The target was a DUF192 domain-containing protein from Cyanobacteriota.

Target sequence: MLSALVLGAGCGPTPSTTEPPATTDNAPSTPTATETPMADPRGQQLAVTAVTTLGGEEIFLEVAATPQQQALGLMYRDALPSDRGMLFPMGRSRPVSFWMKNVPVALDMVFVHQGQIVGLIEAPPCTADPCPTYGPGSQLVDQVIELRAGRAAELGLAVGDEVVIREVGE

Starting nanobody (VHH) sequence: EVQLVESGGGVVQPGRSLRLSCAASGFDLRFYVMHWVRQAPGKGLEWIGNIEFDGDLKYNPSLKSLVTISRDDSTNTLYLQMNSLRAEDTAIYYCARADPGSPIPVYWGKGTLVTVSS

The predicted pose of the binder on its target:
Amino acid sequence: MLSALVLGAGCGPTPSTTEPPATTDNAPSTPTATETPMADPRGQQLAVTAVTTLGGEEIFLEVAATPQQQALGLMYRDALPSDRGMLFPMGRSRPVSFWMKNVPVALDMVFVHQGQIVGLIEAPPCTADPCPTYGPGSQLVDQVIELRAGRAAELGLAVGDEVVIREVGE
Amino acid sequence: EVQLVESGGGVVQPGRSLRLSCAASGFDLRFYVMHWVRQAPGKGLEWIGNIEFDGDLKYNPSLKSLVTISRDDSTNTLYLQMNSLRAEDTAIYYCARADPGSPIPVYWGKGTLVTVSS
Repeated sequence: MLSALVLGAGCGPTPSTTEPPATTDNAPSTPTATETPMADPRGQQLAVTAVTTLGGEEIFLEVAATPQQQALGLMYRDALPSDRGMLFPMGRSRPVSFWMKNVPVALDMVFVHQGQIVGLIEAPPCTADPCPTYGPGSQLVDQVIELRAGRAAELGLAVGDEVVIREVGE
Repeated sequence: EVQLVESGGGVVQPGRSLRLSCAASGFDLRFYVMHWVRQAPGKGLEWIGNIEFDGDLKYNPSLKSLVTISRDDSTNTLYLQMNSLRAEDTAIYYCARADPGSPIPVYWGKGTLVTVSS
């Protein structure tokens, strides 16, 4: 691979950080994608069409299914609620690296291959170009889940843990 | 299938300008970080610059005054305009695409040769 990639872009977090109240008494229904007002209209709200159980807790996933949705990801978004994440399906298994460009809050990245966690990384906001990238090296990945920073530790997640992702209707 | 085809290379006199094209197929180039990179004979790869998902442009500081990157979304084509060409600009010029959510180039074209020669 190329040695050094010099990328220049402003990468500053937006200072709007309101976390919605966590609710623990949810019926098994799909939450709407618009539960939390966006502080920055450049951010995206995606349909929650997947769910997974991590550390015994249900996590509802906005699914970034298209290249456009994956490129934008959680850019310009405030911290996710504790019961929310974003799922990035990678299609075929391959090594991946993600950056935190225009993401105003820290995130936990959960790298998954064939139903097992292969990497866990807490990534801080990118404050200066070039933005670092994060990934489990040359290990194959077929799914990535992004959670609020610190959530992986709260859930007790570890490399090798099973991850089952289930589709849910709208 | 992802495909990148560079064109517009050839022999050009010093001091002249040249525009290279990179025709992309199998994806919409608007949603990816796209790079230009060159390799002079016997040398390593040298990054020229990129255009990011939001249209933001970044350049190698040593080349910034000599090059301009642009794209035409209607033809799915990336361009490199090079001005005031010198003998040291002789190289194979590549375009490359990153995966979504990453700036790291993964898919590469075969390159187009530019020779700057009297």

All structures and outcomes below are computed predictions, and none was checked at the bench.

## Candidate 1: H35→L and D99→Y

With H35→L in CDR1 and D99→Y in CDR3, the nanobody was predicted to bind far worse than the starting design. H35 had only grazed target L7, whereas D99 had formed a salt bridge with target R94. Tyrosine cannot supply that negative charge, which may explain the loss, but the candidate could not be placed reliably and either change could have been responsible. The starting design remained the parent sequence.

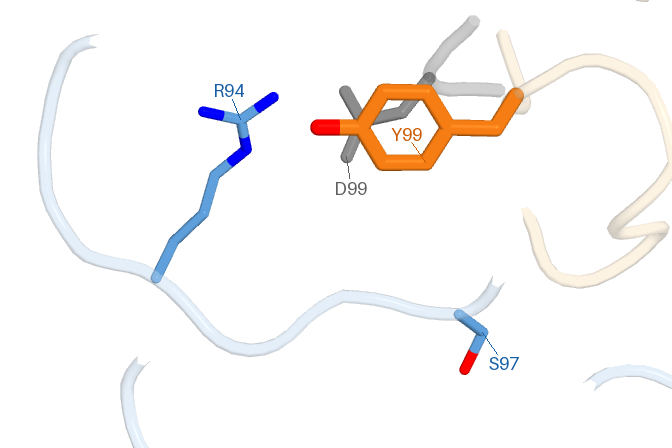
D99→Y overlaid on the parent's pose near target R94 and S97, with the old side chain gray, the new one orange and target residues blue. Only one of the repeated predictions is pictured each time, with dashes for its possible hydrogen bonds; some don't hold up in repeat predictions, and the text doesn't count them.

## Candidate 2: N50→S and E52→L

The CDR2 changes N50→S and E52→L made the modelled interaction much weaker and were dropped. N50 had made no consistent contact, but E52 had rested against target K101 and paired with its charge. No dependable binding arrangement emerged, plausibly because leucine left that lysine without its acidic partner.

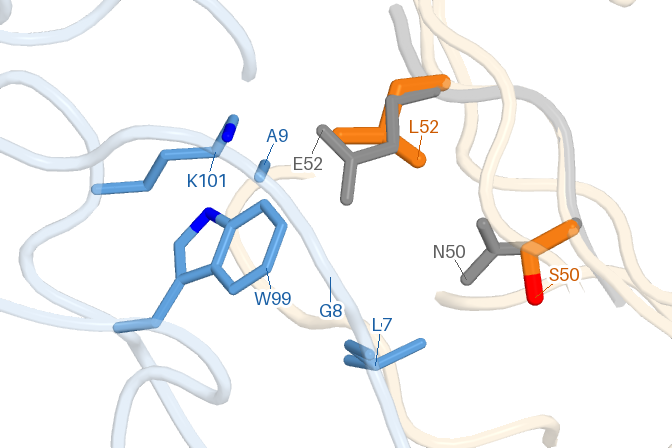
E52→L and N50→S overlaid on the parent's pose, with target L7, W99 and K101.

## Candidate 3: F31→S and I104→H

Combining F31→S in CDR1 with I104→H in CDR3 was expected to reduce affinity sharply, so the parent sequence stayed. F31 had leaned on target Q68, and I104 on target T133. Both hydrophobic side chains became polar, so lost packing is a reasonable guess, although the new complex was too uncertain to inspect.

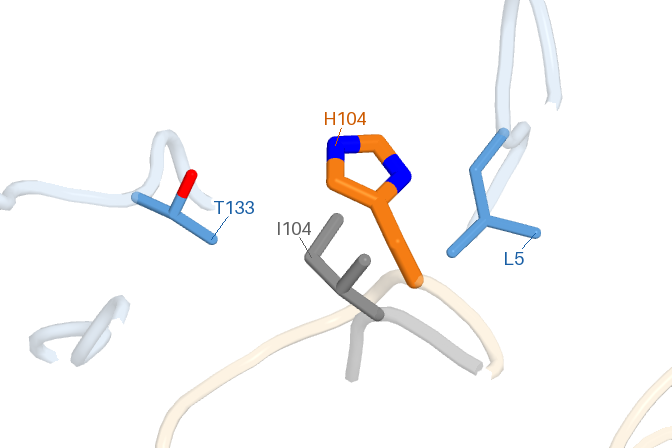
I104→H overlaid on the parent's pose beside target L5 and T133.

## Candidate 4: F31→Y and G101→R

The candidate carrying F31→Y in CDR1 and G101→R in CDR3 outperformed the parent sequence in silico by a wide margin and replaced it. Y31 kept the contact with target Q68, added a hydrogen bond to it and reached target P67. G101 had offered only a backbone-to-backbone hydrogen bond with target W99. R101 preserved this, bonded again to that backbone, lay against target Q70, F88 and F98, and formed a salt bridge with target E146.

Arginine seems suited to this pocket, since its long side chain can run past aromatic rings and deliver a positive charge to an acid. The binder also shifted: D56 gained a salt bridge with target K101, while E52 stopped packing against that lysine and P100 left target P67. The two changes came together, so neither earned sole credit.

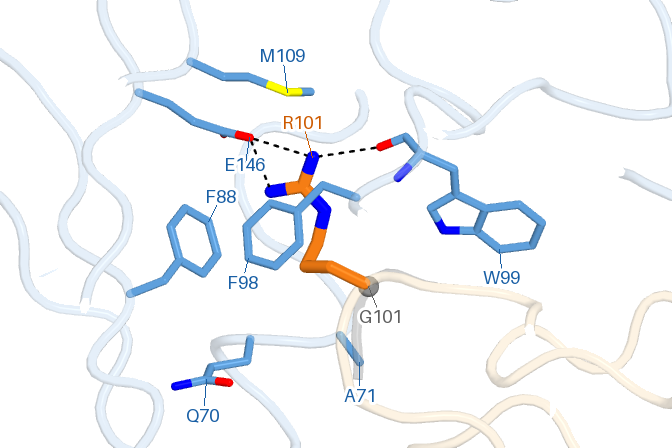
G101→R among target Q70, F88, F98, W99 and E146.

## Candidate 5: Y31→F and Y32→N

In CDR1, Y31→F and Y32→N were predicted to be highly damaging, and neither was kept. F31 still touched target Q68 but lost the hydrogen bond, and neither new residue held target P67 as the tyrosines had. Binder P100 settled against target P67 and A71 in a shifted pose, apparently a poor substitute for aromatic cover on this helix.

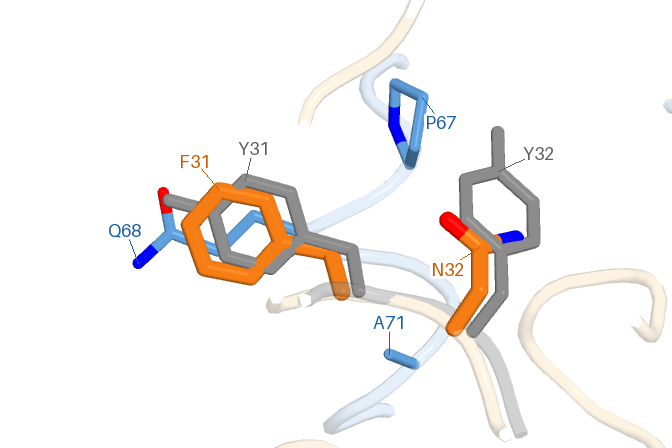
Y31→F and Y32→N beside target P67, Q68 and A71.

## Candidate 6: L57→K and P100→T

Together, L57→K in CDR2 and P100→T in CDR3 were expected to enhance affinity. Position 57 had no stable contact before or after. P100 had pressed against target Q70, while T100, in a shifted pose, only brushed target Q70, A71, M90, R94, S97 and F98. These contacts do not explain the gain, though removing proline may have let the loop settle differently. Both changes joined Y31 and R101 in the parent sequence.

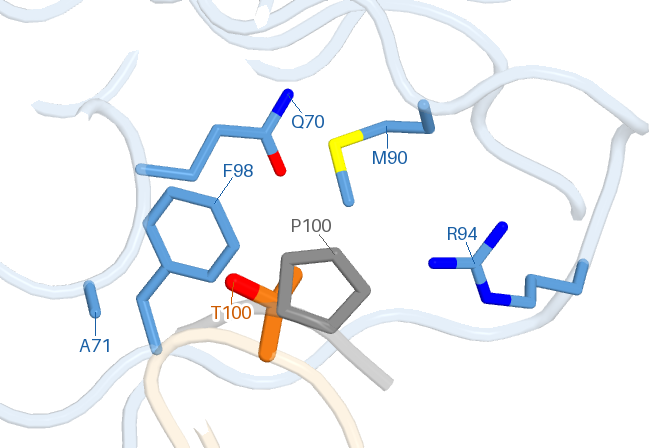
P100→T with target Q70, A71, M90, R94 and F98.

## Candidate 7: D99→Y and P105→L

The modelled interaction became far weaker with the CDR3 changes D99→Y and P105→L, which were discarded. D99 had paired with target R94, while P105 had only skimmed target L5. As in candidate 1, no trustworthy pose was found. The shared loss of aspartate suggests that its salt bridge mattered, although D99→Y was never tried alone.

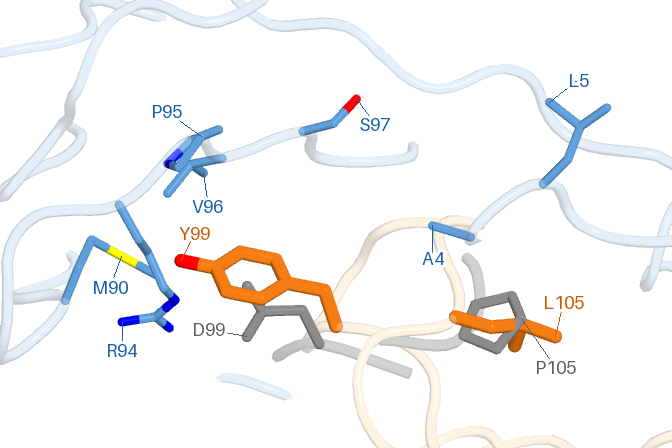
D99→Y and P105→L overlaid on the parent's pose near target L5, R94 and S97.

## Candidate 8: Y31→F and R101→G

Restoring the original residues through Y31→F and R101→G gave a nanobody predicted to bind much worse, and the parent sequence stood. F31 still met target P67 and Q68, but without the hydrogen bond. G101 retained only the backbone link to target W99, giving up the pocket contacts and the salt bridge with target E146. This mirrored candidate 4 without separating the two positions.

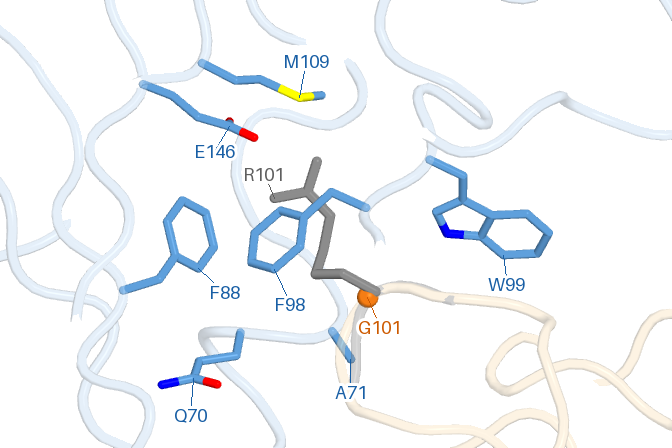
R101→G with target Q70, F88, F98, W99 and E146.

## Candidate 9: R101→Y and Y107→R

The CDR3 pair R101→Y and Y107→R underperformed heavily in silico and was set aside. Y101 kept target F98 and the backbone bond to target W99, but lay against target M90, V96 and S97 and hydrogen-bonded to target R94. Arginine's contacts with target Q70, F88 and E146 disappeared. Position 107 engaged nothing steadily in either form, so a positive charge elsewhere in the loop apparently could not compensate.

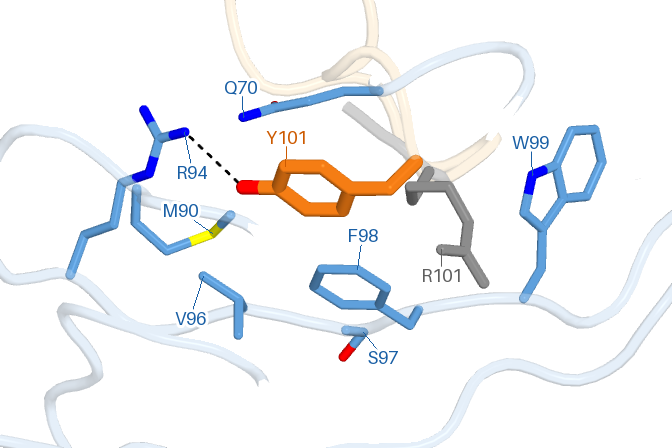
R101→Y among target M90, R94, V96, S97 and F98.

## Candidate 10: D56→E and R101→L

A steep fall in affinity was expected from D56→E in CDR2 with R101→L in CDR3, and neither was carried forward. D56 had formed a salt bridge with target K101, and binder R101 with target E146. Glutamate keeps the charge but lengthens the reach, while leucine offers only hydrophobic bulk. Either could have hurt, and the placement was too uncertain to tell.

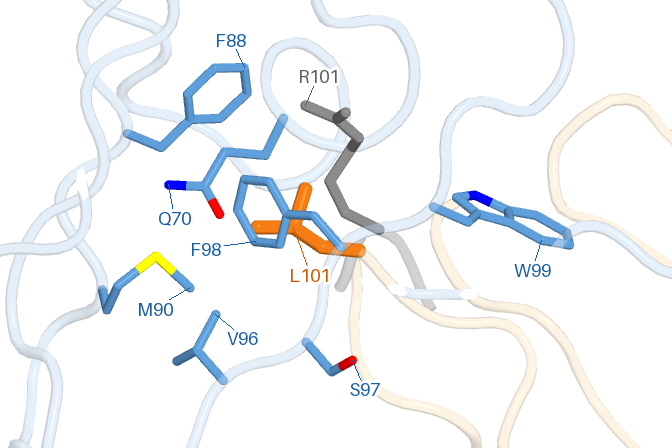
R101→L overlaid on the parent's pose near target Q70, F88, F98 and W99.

## Candidate 11: R101→G and I104→D

Making R101→G and I104→D in CDR3 was predicted to be very damaging, leaving the parent sequence in place. I104 had lightly touched target V6 and T133, and D104 instead hydrogen-bonded to target S97. However, glycine vacated the pocket, and in the shifted complex Y31 lost target P67 and its hydrogen bond to target Q68. The new polar contact was probably too little to offset these losses.

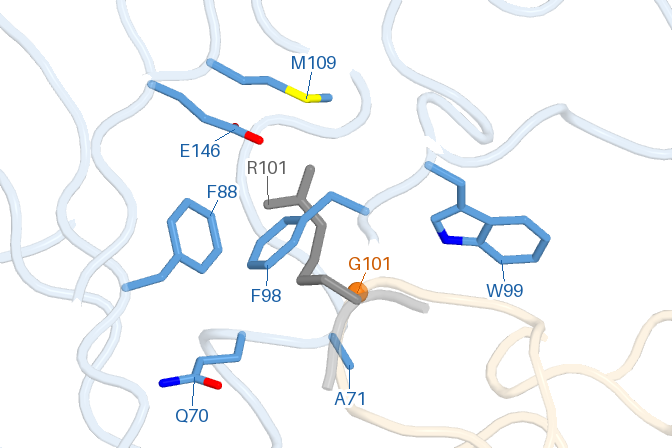
R101→G beside target Q70, F88, F98 and E146.

## Candidate 12: K58→S and T100→F

With K58→S in CDR2 and T100→F in CDR3, the candidate was predicted to bind worse and was not adopted. S58 lost the packing and salt bridge that K58 had made with target D129. F100 sat against target P67 and Q70, while Y32 lost the former and R101 the latter. The bulky ring may simply have taken its neighbours' contacts.

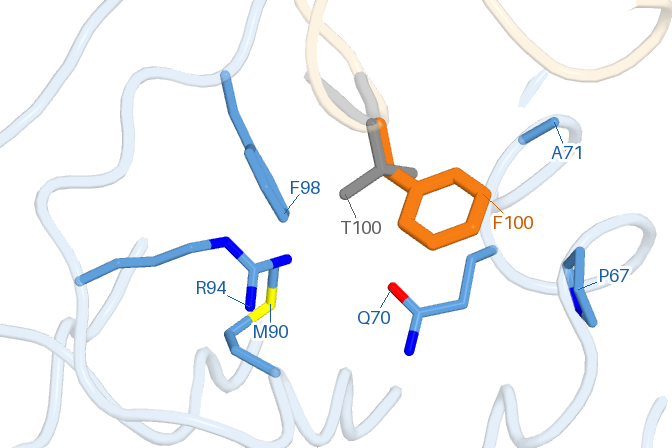
T100→F with target P67, Q70, A71 and F98.

## Candidate 13: V33→T and T100→F

Pairing V33→T in CDR1 with T100→F weakened the modelled interaction greatly, so the parent sequence was retained. V33 had rested on target W99, which the similarly sized but more polar threonine hardly touched. F100 again occupied target P67 and Q70, while Y32 lost target P67 and R101 lost target Q70 and F88. The larger drop than in candidate 12 suggests that hydrophobic contact at position 33 was valuable.

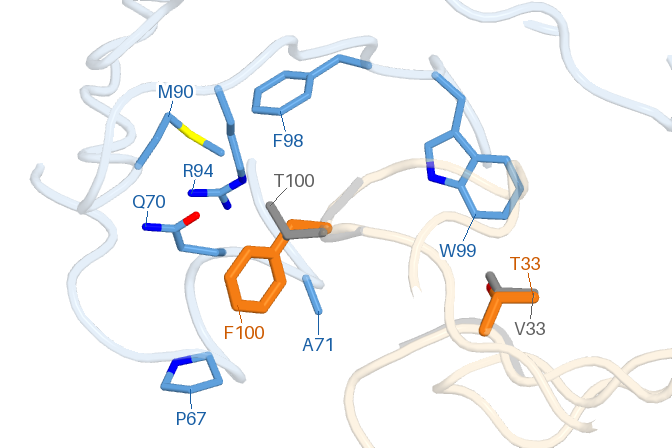
T100→F and V33→T near target P67, Q70 and W99.

## Candidate 14: V33→I and I104→D

The combination of V33→I and I104→D underperformed in silico and was dropped. I33 maintained the packing against target W99, and D104 kept only a glancing contact with target T133. As the binder moved, R101 gained a hydrogen bond to the backbone of target A71, but E52, F53 and D54 lost contacts with target W99, L72 and N102, respectively. The cost may therefore have arisen indirectly, in CDR2.

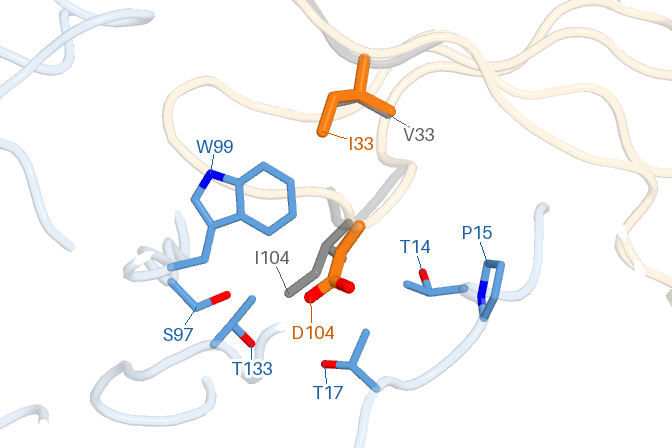
I104→D and V33→I near target S97, W99 and T133, with the old binder overlaid on the new pose.

## Candidate 15: R101→Y and S102→T

The adjacent CDR3 changes R101→Y and S102→T were expected to reduce affinity greatly and were not kept. T102 hydrogen-bonded to the backbone of target S97, which serine had only brushed. Y101 again turned toward target M90 and R94, abandoning target F88 and E146. T100 gained packing on the target helix, but Y32 lost target P67. As in candidate 9, the new contacts did not appear to replace arginine's.

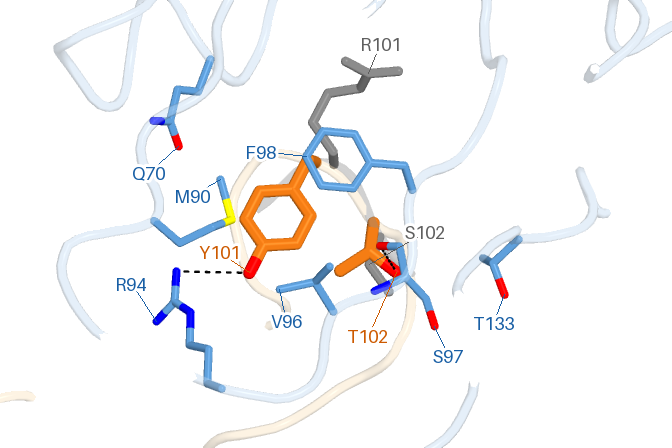
R101→Y and S102→T with target M90, R94, S97, F98 and T133.

## Candidate 16: Y31→F and R101→N

The modelled interaction got weaker with Y31→F and R101→N, and the parent sequence was unchanged. F31 lost the hydrogen bond to target Q68, as did D54 its bond to target N102. N101 lacked the salt bridge but kept target F98 and the backbone link to target W99, and bonded to the backbone of target Q70. Candidate 8 differed only in having glycine here and fared worse, so asparagine seemed to fill part of arginine's role.

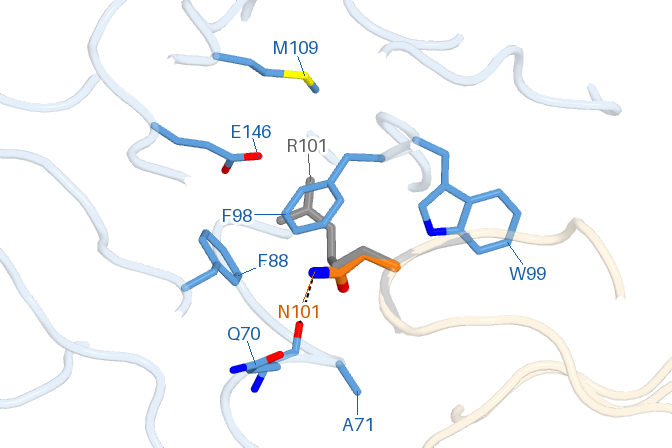
R101→N among target Q70, F88, F98, W99 and E146.

## Candidate 17: R101→K and P103→F

A nanobody with R101→K and P103→F in CDR3 was predicted to bind far worse and was rejected. The new lysine preserved the pocket packing and the salt bridge with target E146, but not arginine's additional hydrogen bond to target W99. F103 kept target W99 while trading target V6 and T133 for P130. Meanwhile, binder E52, D54 and D56 lost contacts with target W99, N102 and K101, respectively. Keeping the charge was not enough here, though the larger ring at 103 may have caused much of the disruption.

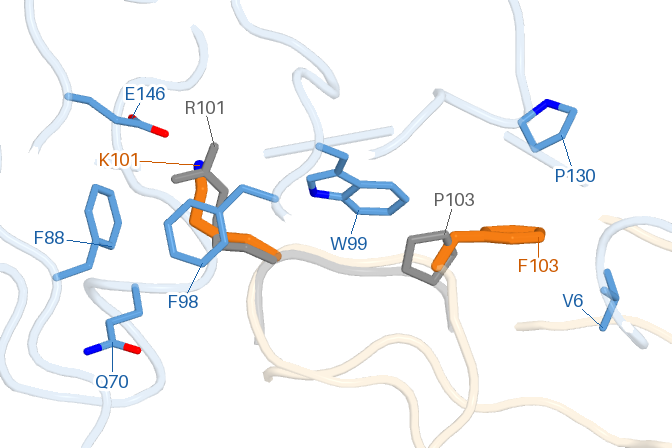
R101→K and P103→F with target V6, F88, W99, P130 and E146.

## Candidate 18: K58→S and R101→N

Introducing K58→S with R101→N was predicted to be severely damaging, and neither change was retained. The salt bridges to target D129 and E146 both vanished, and Y32 slipped off target P67. N101 behaved as in candidate 16, while E52 gained packing against target K101 and S102 bonded to the backbone of target S97. Alongside asparagine, losing K58 thus seemed costlier than losing the hydroxyl of Y31.

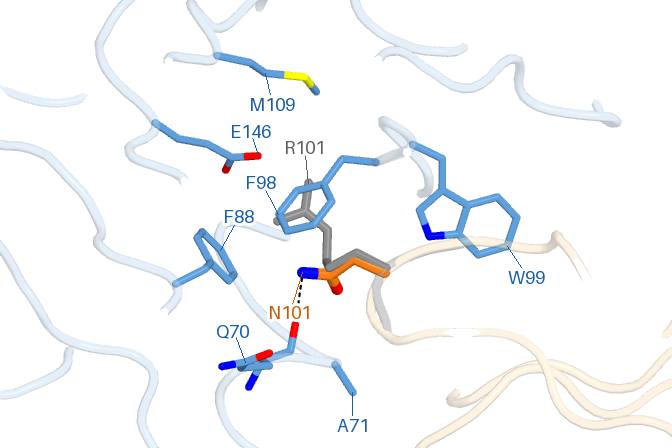
R101→N beside target Q70, F98, W99 and E146.

## The best design and what the target favors

Candidate 6 was the best overall. It carried F31→Y, L57→K, P100→T and G101→R, and was predicted to bind far better than the starting nanobody, with a confidently modelled interface.

Final sequence: EVQLVESGGGVVQPGRSLRLSCAASGFDLRYYVMHWVRQAPGKGLEWIGNIEFDGDKKYNPSLKSLVTISRDDSTNTLYLQMNSLRAEDTAIYYCARADTRSPIPVYWGKGTLVTVSS

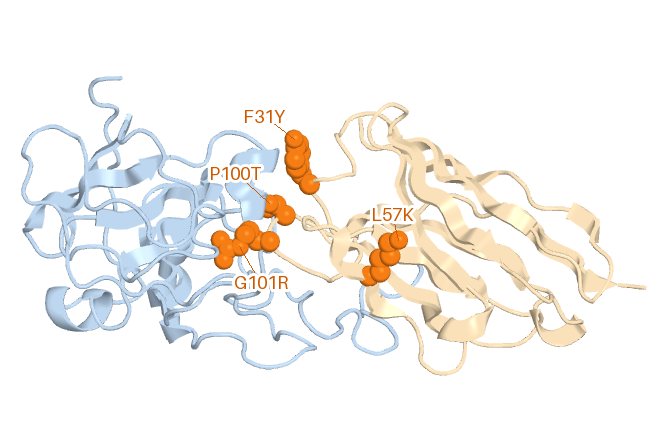
The whole final complex, with the target pale blue, the binder pale orange and side chains that differ from the start as orange spheres.

The predictions most consistently favored arginine at binder position 101, where it combined packing against target Q70, F88 and F98, hydrogen bonding to the backbone of target W99 and a salt bridge with target E146. Every candidate that replaced it underperformed in silico, although each carried a second change. In CDR1, the models favored tyrosines at 31 and 32 against the target helix at P67 and Q68. Compact, nonpolar V33 and P103 suited target W99, while binder F53 covered target A71 and L72, and framework W47 met target L7.

Around this core, the predictions favored complementary charges: binder D99 for target R94, binder E52 and D56 for target K101, and binder K58 for target D129. K57 and T100 were favored as a pair, for reasons the contacts left unclear. With the caveat that all changes came in pairs, the models argued against removing those salt bridges, putting bulky rings at 100 or 103, or placing polar residues at 33 or 104. New contacts tended not to pay off when established ones were displaced.